The binder, a 65-residue minibinder, covers a helix near the N-terminus of a bacterial 3-hydroxybutyryl-CoA dehydratase, along with the loop that follows it and a neighboring strand. It faces this surface with its third and fourth helices.

Target sequence: MAPADALASNLANLSSKTGAEVHLSDWLTITQEMVDDFARATRDLQWIHVDAKRAAAESPYKGTIAHGYFTLSLYPYLRGLVDASKPLFPGVKNIINYGINKLRFPNAVPVGSRIRARCRLLAVAEVKNSIELTEEYTVEIDGQSRPACVAECVMRLYF

Starting binder sequence: SDEQDRELDRILAAGDVKALIAFLENVKRLTEKQMVKAARFLYRQGKSKTLIKYFRRLRERQRAS

This is the structural model for those sequences.
């Protein structure tokens, strides 16, 4: 399929889904190992994330919690962007994380919790032979009514 | 429908953007093949904003009916 034809087809399909929920991920259990790895990589080793004994005794959460930014950083995985076996946009060559319009972390994620992502398509645009998508990314915590993360994520699809 | 498919094909063969817009404004549903044909035509005519507008409106009409 020619790149322009692939772009046009995706543009029509995505435009017809504006306003709809376009993705619901499987549940992911957040482990201490994941949080420790993220803490090490980001140099954010604050005790509330990594010191299980102190967090159990002193944290209002009575245990360690994931970094808010970790829940945002999971977007490409939870959205299914990195799974080659289930391609999302026929003919796409590159998917670029372009930006975030807004971001909030309403609720902490206790280590051991299950989270999942719910994505609603907010806007579709064509920009210089690419498609720009804006999605509402909501990270739900199993058993909790308030989300861990709400963001407007912007990506660009190149064909 | 067969009539809808024939009408779309006549519009695309004539290259008539105004007729296509009118067609898109009045249809209730498009097949995937019809959507792809119309989208490719509009994109090749440099009408990506028109493409986005009318495919979004089509979804909105489907939800309303």
């Amino acid at each position: 399929m020619a790149p322009a034809d692939a772009l046009a087809s995706n543009l029509a399909n995505l435009s017809s889904k504006t306003g709809a929920e376009v993705h619901l991920s499987d549940w992911l259990t957040i482990t201490q190992e994941m949080v420790d790895d993220f803490a090490r990589a980001t140099r954010d080793l604050q005790w509330i994330h990594v010191d299980a004994k102190r967090a159990a005794a002193e944290s209002p959460y009575k245990g360690t919690i994931a970094h808010g930014y970790f829940t945002l950083s999971l977007y490409p995985y939870l959205r299914g962007l990195v799974d080659a076996s289930k391609p999302l946009f026929p003919g796409v060559k590159n998917i670029i994380n372009y930006g975030i319009n807004k971001l909030r972390f309403p609720n902490a994620v206790p280590v051991g919790s299950r989270i999942r992502a719910r994505c609603r398509l907010l806007a579709v645009a064509e920009v210089k032979n690419s498609i720009e998508l804006t999605e509402e990314y909501t990270v739900e915590i199993d058993g909790q009514s308030r989300p861990a993360c709400v963001a407007e994520c912007v990506m660009r699809l190149y064909f | 429908s067969d009539e809808q498919d024939r009408e779309l094909d006549r519009i695309l063969a004539a290259g008539d953007v105004k007729a296509l817009i009118a067609f898109l404004e009045n249809v209730k549903r498009l097949t995937e093949k019809q959507m792809v044909k119309a989208a490719r035509f509009l994109y090749r005519q440099g009408k990506s904003k028109t493409l986005i507008k009318y495919f979004r409106r089509l979804r909105e009409r489907q939800r309303a009916s």

Every structure and outcome here comes from computation, and nothing has been measured. Each variant edits the binder and is compared with the template, the best design up to that point.

## Position 52

What happens when Ile52, in the fourth helix, changes to Leu?

The predicted effect is strongly negative. Ile52 rests against the target's Leu11 and Ala125, bridging helix and strand, whereas the Leu variant cannot be placed on the target with confidence. The two side chains are equal in size, which suggests that shape matters, perhaps branching close to the backbone. The starting design remains the template.

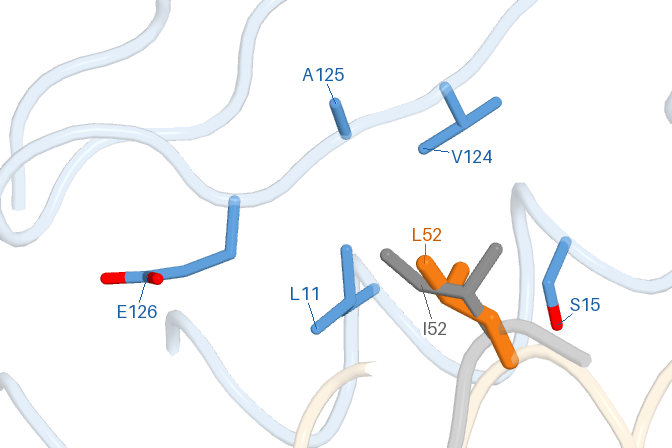
Ile52 to Leu near the target's Leu11 and Ala125, with the old side chain gray, the new one orange and target residues blue. Dashes in these pictures mark polar contacts in a single prediction; the text goes by what most predictions agree on, which may be fewer bonds.

## Position 40

How does Arg40 to Ile, in the third helix, affect the design?

It has a positive predicted effect. Arg40 forms a salt bridge with the target's Asp5; Ile gives that up but still lies against the same residue. Elsewhere, the binder's Tyr43 gains a hydrogen bond to the target's Glu126. The bridge may be dispensable because the binder's Arg44 also pairs with Asp5. This variant becomes the template.

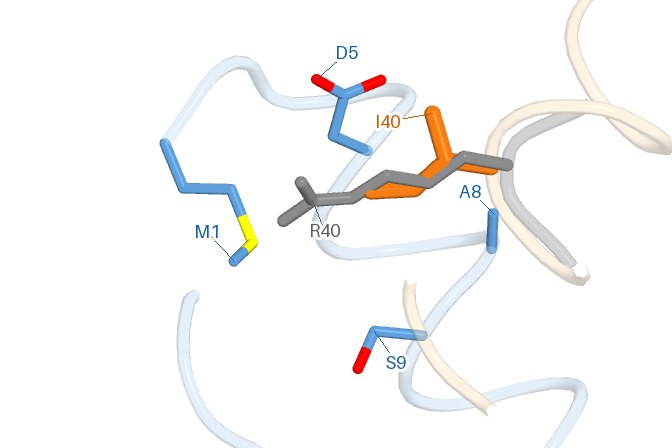
Arg40 to Ile beside the target's Asp5, Ala8 and Ser9.

## Positions 33 and 36

What follows from Lys33 to Glu together with Val36 to Ser?

The predicted effect is positive. Position 33 has no lasting target contact with either side chain. Val36 only leans on the target's Ser9, while Ser36 hydrogen-bonds to it, although the binder's Tyr43 loses its bond to the target's Asn129. Pairing hydroxyl with hydroxyl is a plausible benefit, but neither edit is tested alone. Both are carried forward.

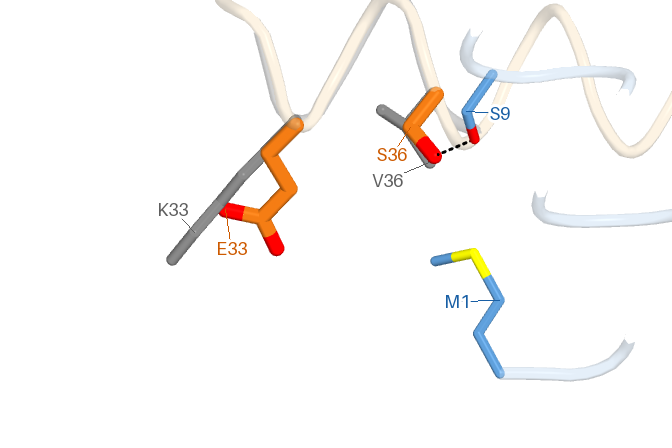
Val36 to Ser and Lys33 to Glu, with the target's Met1 and Ser9.

## Positions 51 and 56

How does the fourth helix respond to Leu51 to Ile and Arg56 to Lys?

Together they have a positive predicted effect. Position 51 still meets the target's Leu11 and Ala12, and position 56 still meets its Thr18. The binder's Phe55 gains contact with the target's Ser16. These conservative edits may let the helix settle more closely, though their shares cannot be separated. The template takes both.

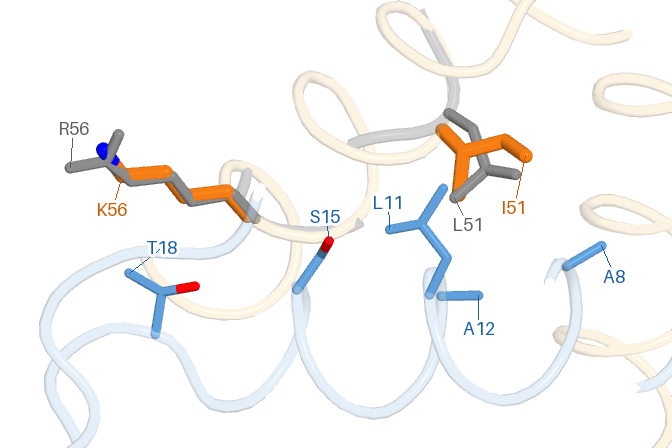
Leu51 to Ile and Arg56 to Lys, facing the target's Leu11, Ala12 and Thr18.

## Positions 48 and 59

What do Ser48 to Tyr and Arg59 to Asn do as a pair?

Their predicted effect is sharply negative. Tyr48 still touches the target's Glu126 but lacks the hydrogen bond that Ser makes to it. Asn59 keeps contact with the target's Ser16 and a bond to the Thr18 backbone, but loses Arg's reach to Lys17 and Ala20. A bulky ring may fit poorly beside the strand, though either edit could be responsible. Neither is kept.

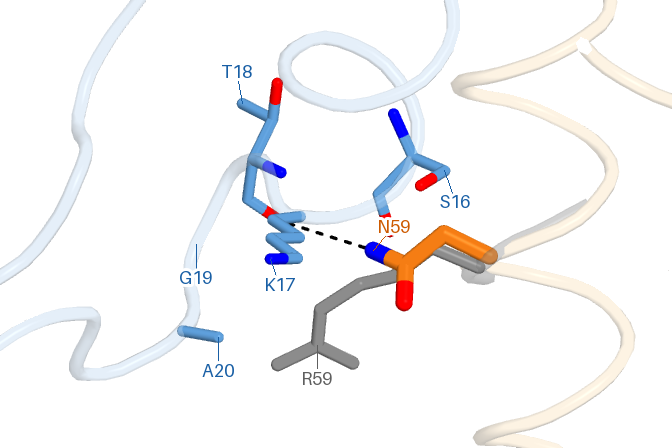
Arg59 to Asn beside the target's Ser16, Lys17, Thr18 and Ala20.

## Positions 35 and 48

What if Met35 to His accompanies Ser48 to Tyr?

A large negative effect is predicted. In the template, Met35 only grazes the target's Ala12, Asn13 and Ser16, and Ser48 hydrogen-bonds to its Glu126. The variant has no reliable bound arrangement, so new contacts cannot be read. Tyr48 is shared with the previous variant, which casts suspicion on it without clearing His35. The template stands.

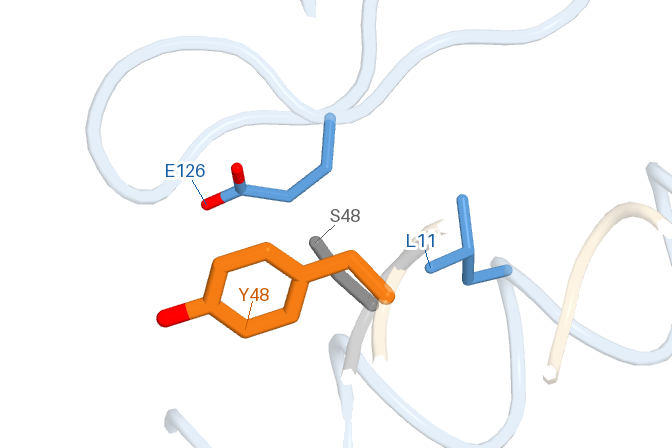
Ser48 to Tyr near the target's Leu11 and Glu126.

## Positions 43 and 56

How does a variant with Tyr43 to Leu and Lys56 to Ile fare?

The predicted effect is markedly negative. Tyr43 lies across the target's Ala4, Leu7, Ala8 and Glu126, hydrogen-bonding to the last, while Leu reaches only the alanines. Position 56 shifts from the target's Thr18 to Ser15. Losing the ring and hydroxyl that link the target's helix and strand seems the likelier cause, though it is not isolated. Both edits are dropped.

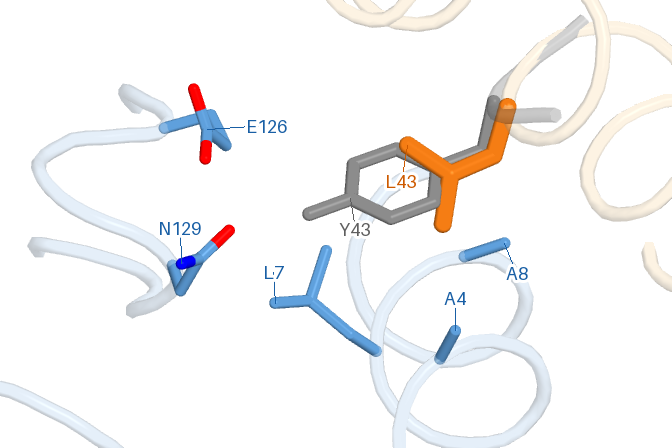
Tyr43 to Leu among the target's Ala4, Leu7, Ala8 and Glu126.

## Positions 53 and 59

What comes of Lys53 to Arg with Arg59 to Gly?

Here the predicted effect is positive. Position 53 makes no consistent target contact before or after. Gly59 gives up Arg's hold on the target's loop and just brushes Ser16, and the binder's Phe55 loses its contact with that serine. A helical turn farther on, the binder's Arg63 now hydrogen-bonds to the target's backbone at Ser16 and Thr18 and rests on Ala20. Removing a side chain may make room at the loop, but the gain belongs to the pair. Both edits enter the template.

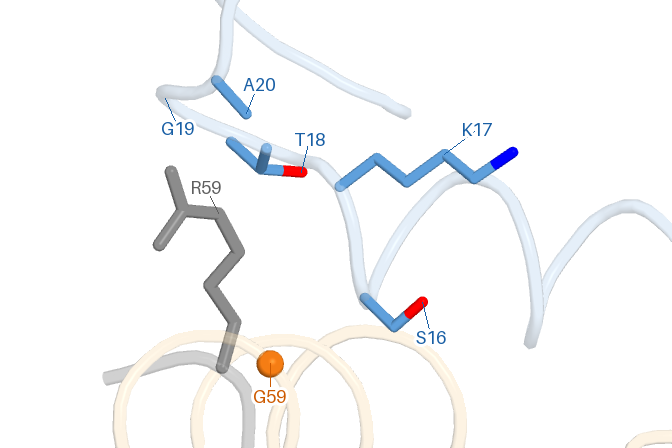
Arg59 to Gly beside the target's Ser16, Lys17, Thr18 and Ala20.

## Positions 2 and 63

What is the result of Asp2 to Thr and Arg63 to Ala?

The predicted effect is neutral. Position 2, in the first helix, has no stable target contact either way. Ala63 loses Arg's bonds to the target's Ser16 and Thr18 and its contact with Ala20. Those interactions therefore seem to add little, and they probably do not explain the previous gain. The template is unchanged.

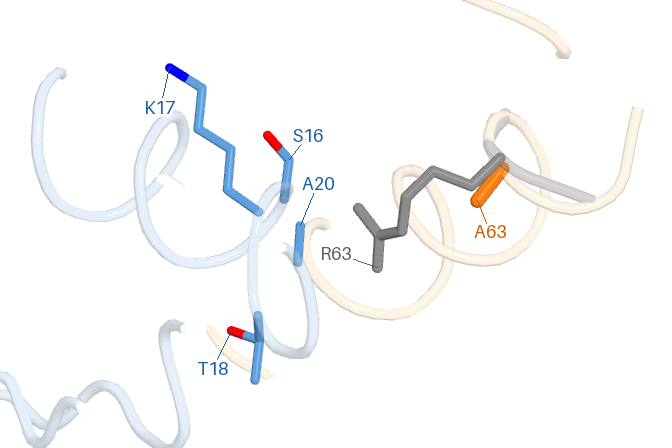
Arg63 to Ala near the target's Ser16, Thr18 and Ala20.

## Positions 48 and 59 again

Where do Ser48 to Tyr and Gly59 to Tyr leave the design?

The effect is predicted to be strongly negative. Tyr48 touches the target's Glu126, as Ser does. Tyr59 spreads over the target's Ser16, Thr18 and Ala20, while the binder's Arg63 loses its contacts there. Added contact evidently need not mean a better fit. Every variant with Tyr48 fares badly, so Tyr59 cannot be blamed on this evidence. The template keeps Ser48 and Gly59.

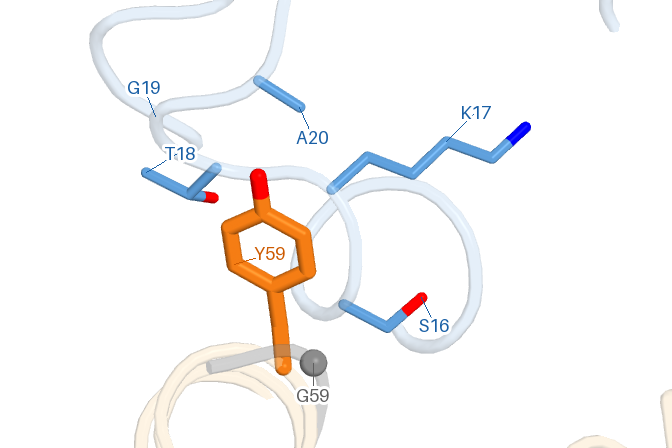
Gly59 to Tyr against the target's Ser16, Thr18 and Ala20.

## Positions 51 and 56 again

What does combining Ile51 to Tyr with Lys56 to Arg do?

It has a large negative predicted effect. Ile51 sits against the target's Leu11 and Ala12, but Tyr only skims Ala8 and Leu11. The binder's Met35, Ser48 and Ile52 lose the target's Ala12, Glu126 and Ala125, respectively, despite a new salt bridge from binder Glu32 to target Lys17. Arg56 still meets the target's Thr18, as in the starting design, so the likelier problem is a ring too large for position 51. Neither edit is retained.

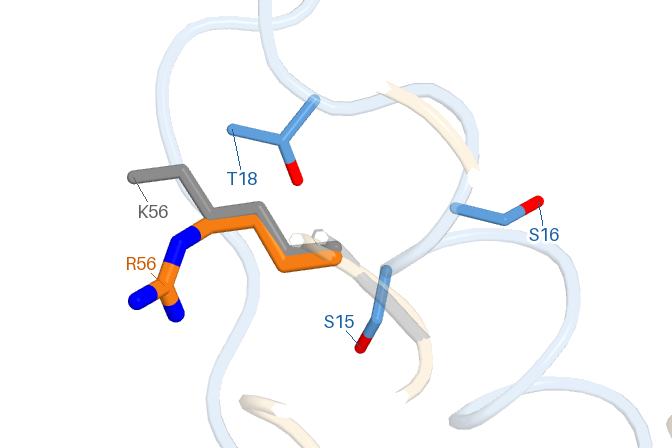
Lys56 to Arg near the target's Ser15, Ser16 and Thr18.

## Position 39

What happens with Ala39 to Phe, in the third helix?

The predicted effect is heavily negative. Ala39 sits against the target's Ala8, whereas Phe reaches Leu11 and Ala12 instead. The binder's Ser36 loses its bond to the target's Ser9, and Ile40 slides from the target's Asp5 to Ala8. Binder Glu32 pairs with target Lys17, again in a poorer design. The ring appears to push closely fitted helices out of register, and Ala39 stays.

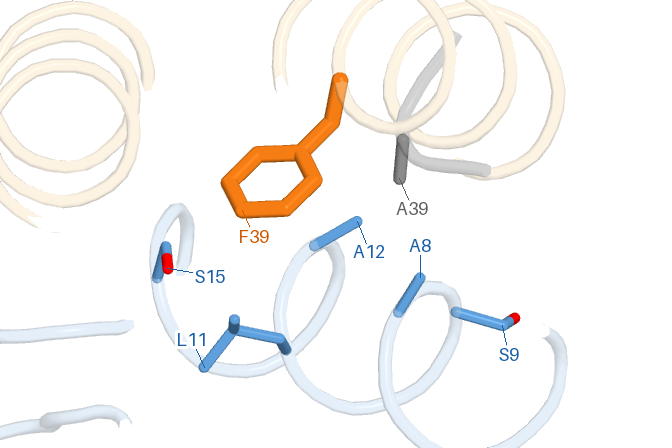
Ala39 to Phe facing the target's Ala8, Leu11 and Ala12.

## Position 56

How does Lys56 to Phe perform by itself?

Little or no effect is predicted. Both side chains rest on the target's Thr18, suggesting that this contact needs no positive charge and that an aromatic ring can stand in for lysine's hydrocarbon stem. The template retains Lys56.

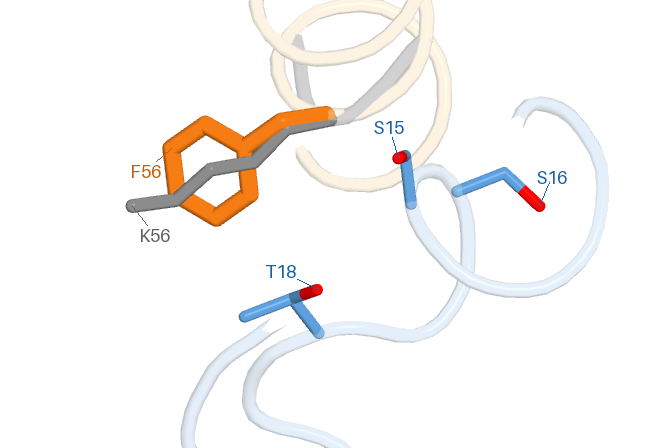
Lys56 to Phe beside the target's Ser15, Ser16 and Thr18.

## Positions 39 and 43

What results when Ala39 to Phe is paired with Tyr43 to Ile?

The prediction is a strongly negative effect. In the template both positions meet the target's Ala8, and Tyr43 also bonds to its Glu126; the variant finds no dependable placement. Phe39 is already damaging alone, so this shows only that a smaller residue at 43 fails to rescue it. Both edits are discarded.

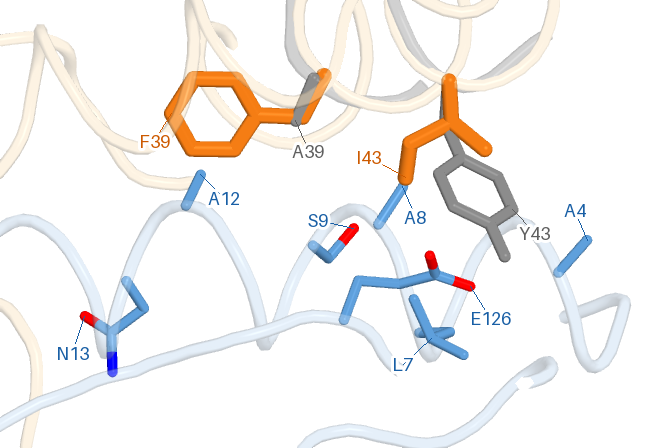
Tyr43 to Ile and Ala39 to Phe, overlaid on the template's pose near the target's Leu7, Ala8 and Glu126.

## Positions 52 and 63

What is the outcome of Ile52 to Val with Arg63 to Ala?

The predicted effect is essentially nil. Val52 keeps the target's Leu11 but loses Ala125, and Ala63 again lets go of the target's loop. Val, like Ile and unlike Leu, branches at its first side-chain carbon, supporting the inference that this shape matters more than reaching the strand. The template stays as it is.

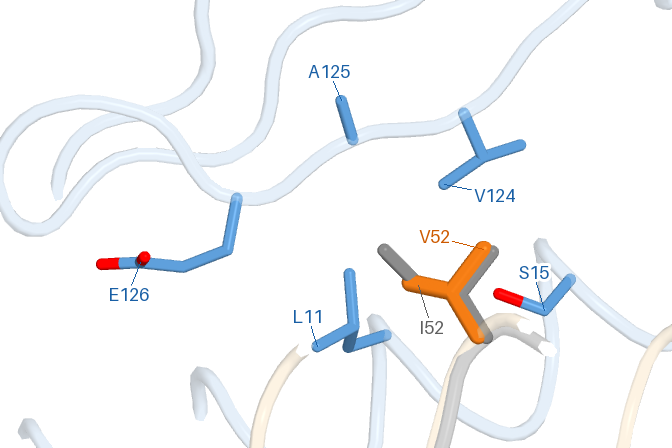
Ile52 to Val near the target's Leu11 and Ala125.

## Positions 51 and 59

How do Ile51 to Val and Gly59 to His work out?

Their predicted effect is negative by a wide margin. Val51 still meets the target's Leu11 and Ala12. His59 touches the target's Ser16 and bonds to its backbone, and the binder's Ser48 regains its bond to the target's Glu126. The binder's Arg63 loses the loop, but that loss is tolerated elsewhere. Looser packing at 51 or crowding at 59 is possible; the contacts do not settle it. Neither edit is adopted.

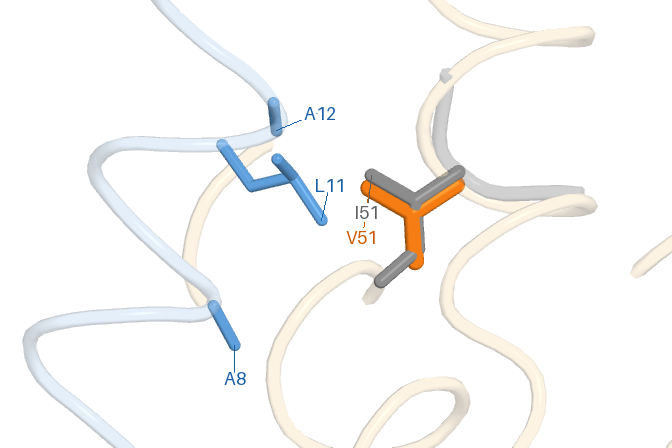
Ile51 to Val against the target's Ala8, Leu11 and Ala12.

## What the target wants

The best design carries Lys33 to Glu, Val36 to Ser, Arg40 to Ile, Leu51 to Ile, Lys53 to Arg, Arg56 to Lys and Arg59 to Gly. It is predicted to be far better than the start, with a confidently modelled interface.

Final binder sequence: SDEQDRELDRILAAGDVKALIAFLENVKRLTEEQMSKAAIFLYRQGKSKTIIRYFKRLGERQRAS

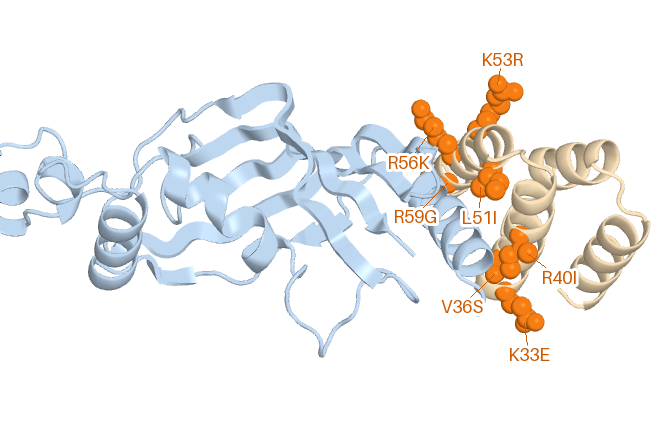
The final complex, with the target pale blue, the binder pale orange and side chains that differ from the start as orange spheres.

On the binder's third helix, the predictions favor a small Ala39 against the target's Ala8 and a Tyr43 that spans Ala4, Leu7 and Ala8 while bonding to Glu126. Around them, Ser36 offers a hydroxyl to the target's Ser9, and Ile40 is preferred to Arg beside Asp5, whose charge the binder's Arg44 already meets.

On the fourth helix, they favor Ile51 and either Ile or Val at 52 over the target's Leu11, with Phe55 on its Ala12. A small Ser48 suits the target's Glu126, and the best design has Gly59 by the loop. Positions 56 and 63 are more forgiving, accepting Phe and Ala, respectively.

The clearest things to avoid are Phe at 39 and Leu at 52, each predicted to be very harmful alone. Tyr at 48 or 51, His at 35, aliphatic replacements for Tyr43 and edits that refill position 59 are also disfavored, though only in combinations. Overall, the predictions reward a close fit along the target's helix more than extra bulk or extra salt bridges.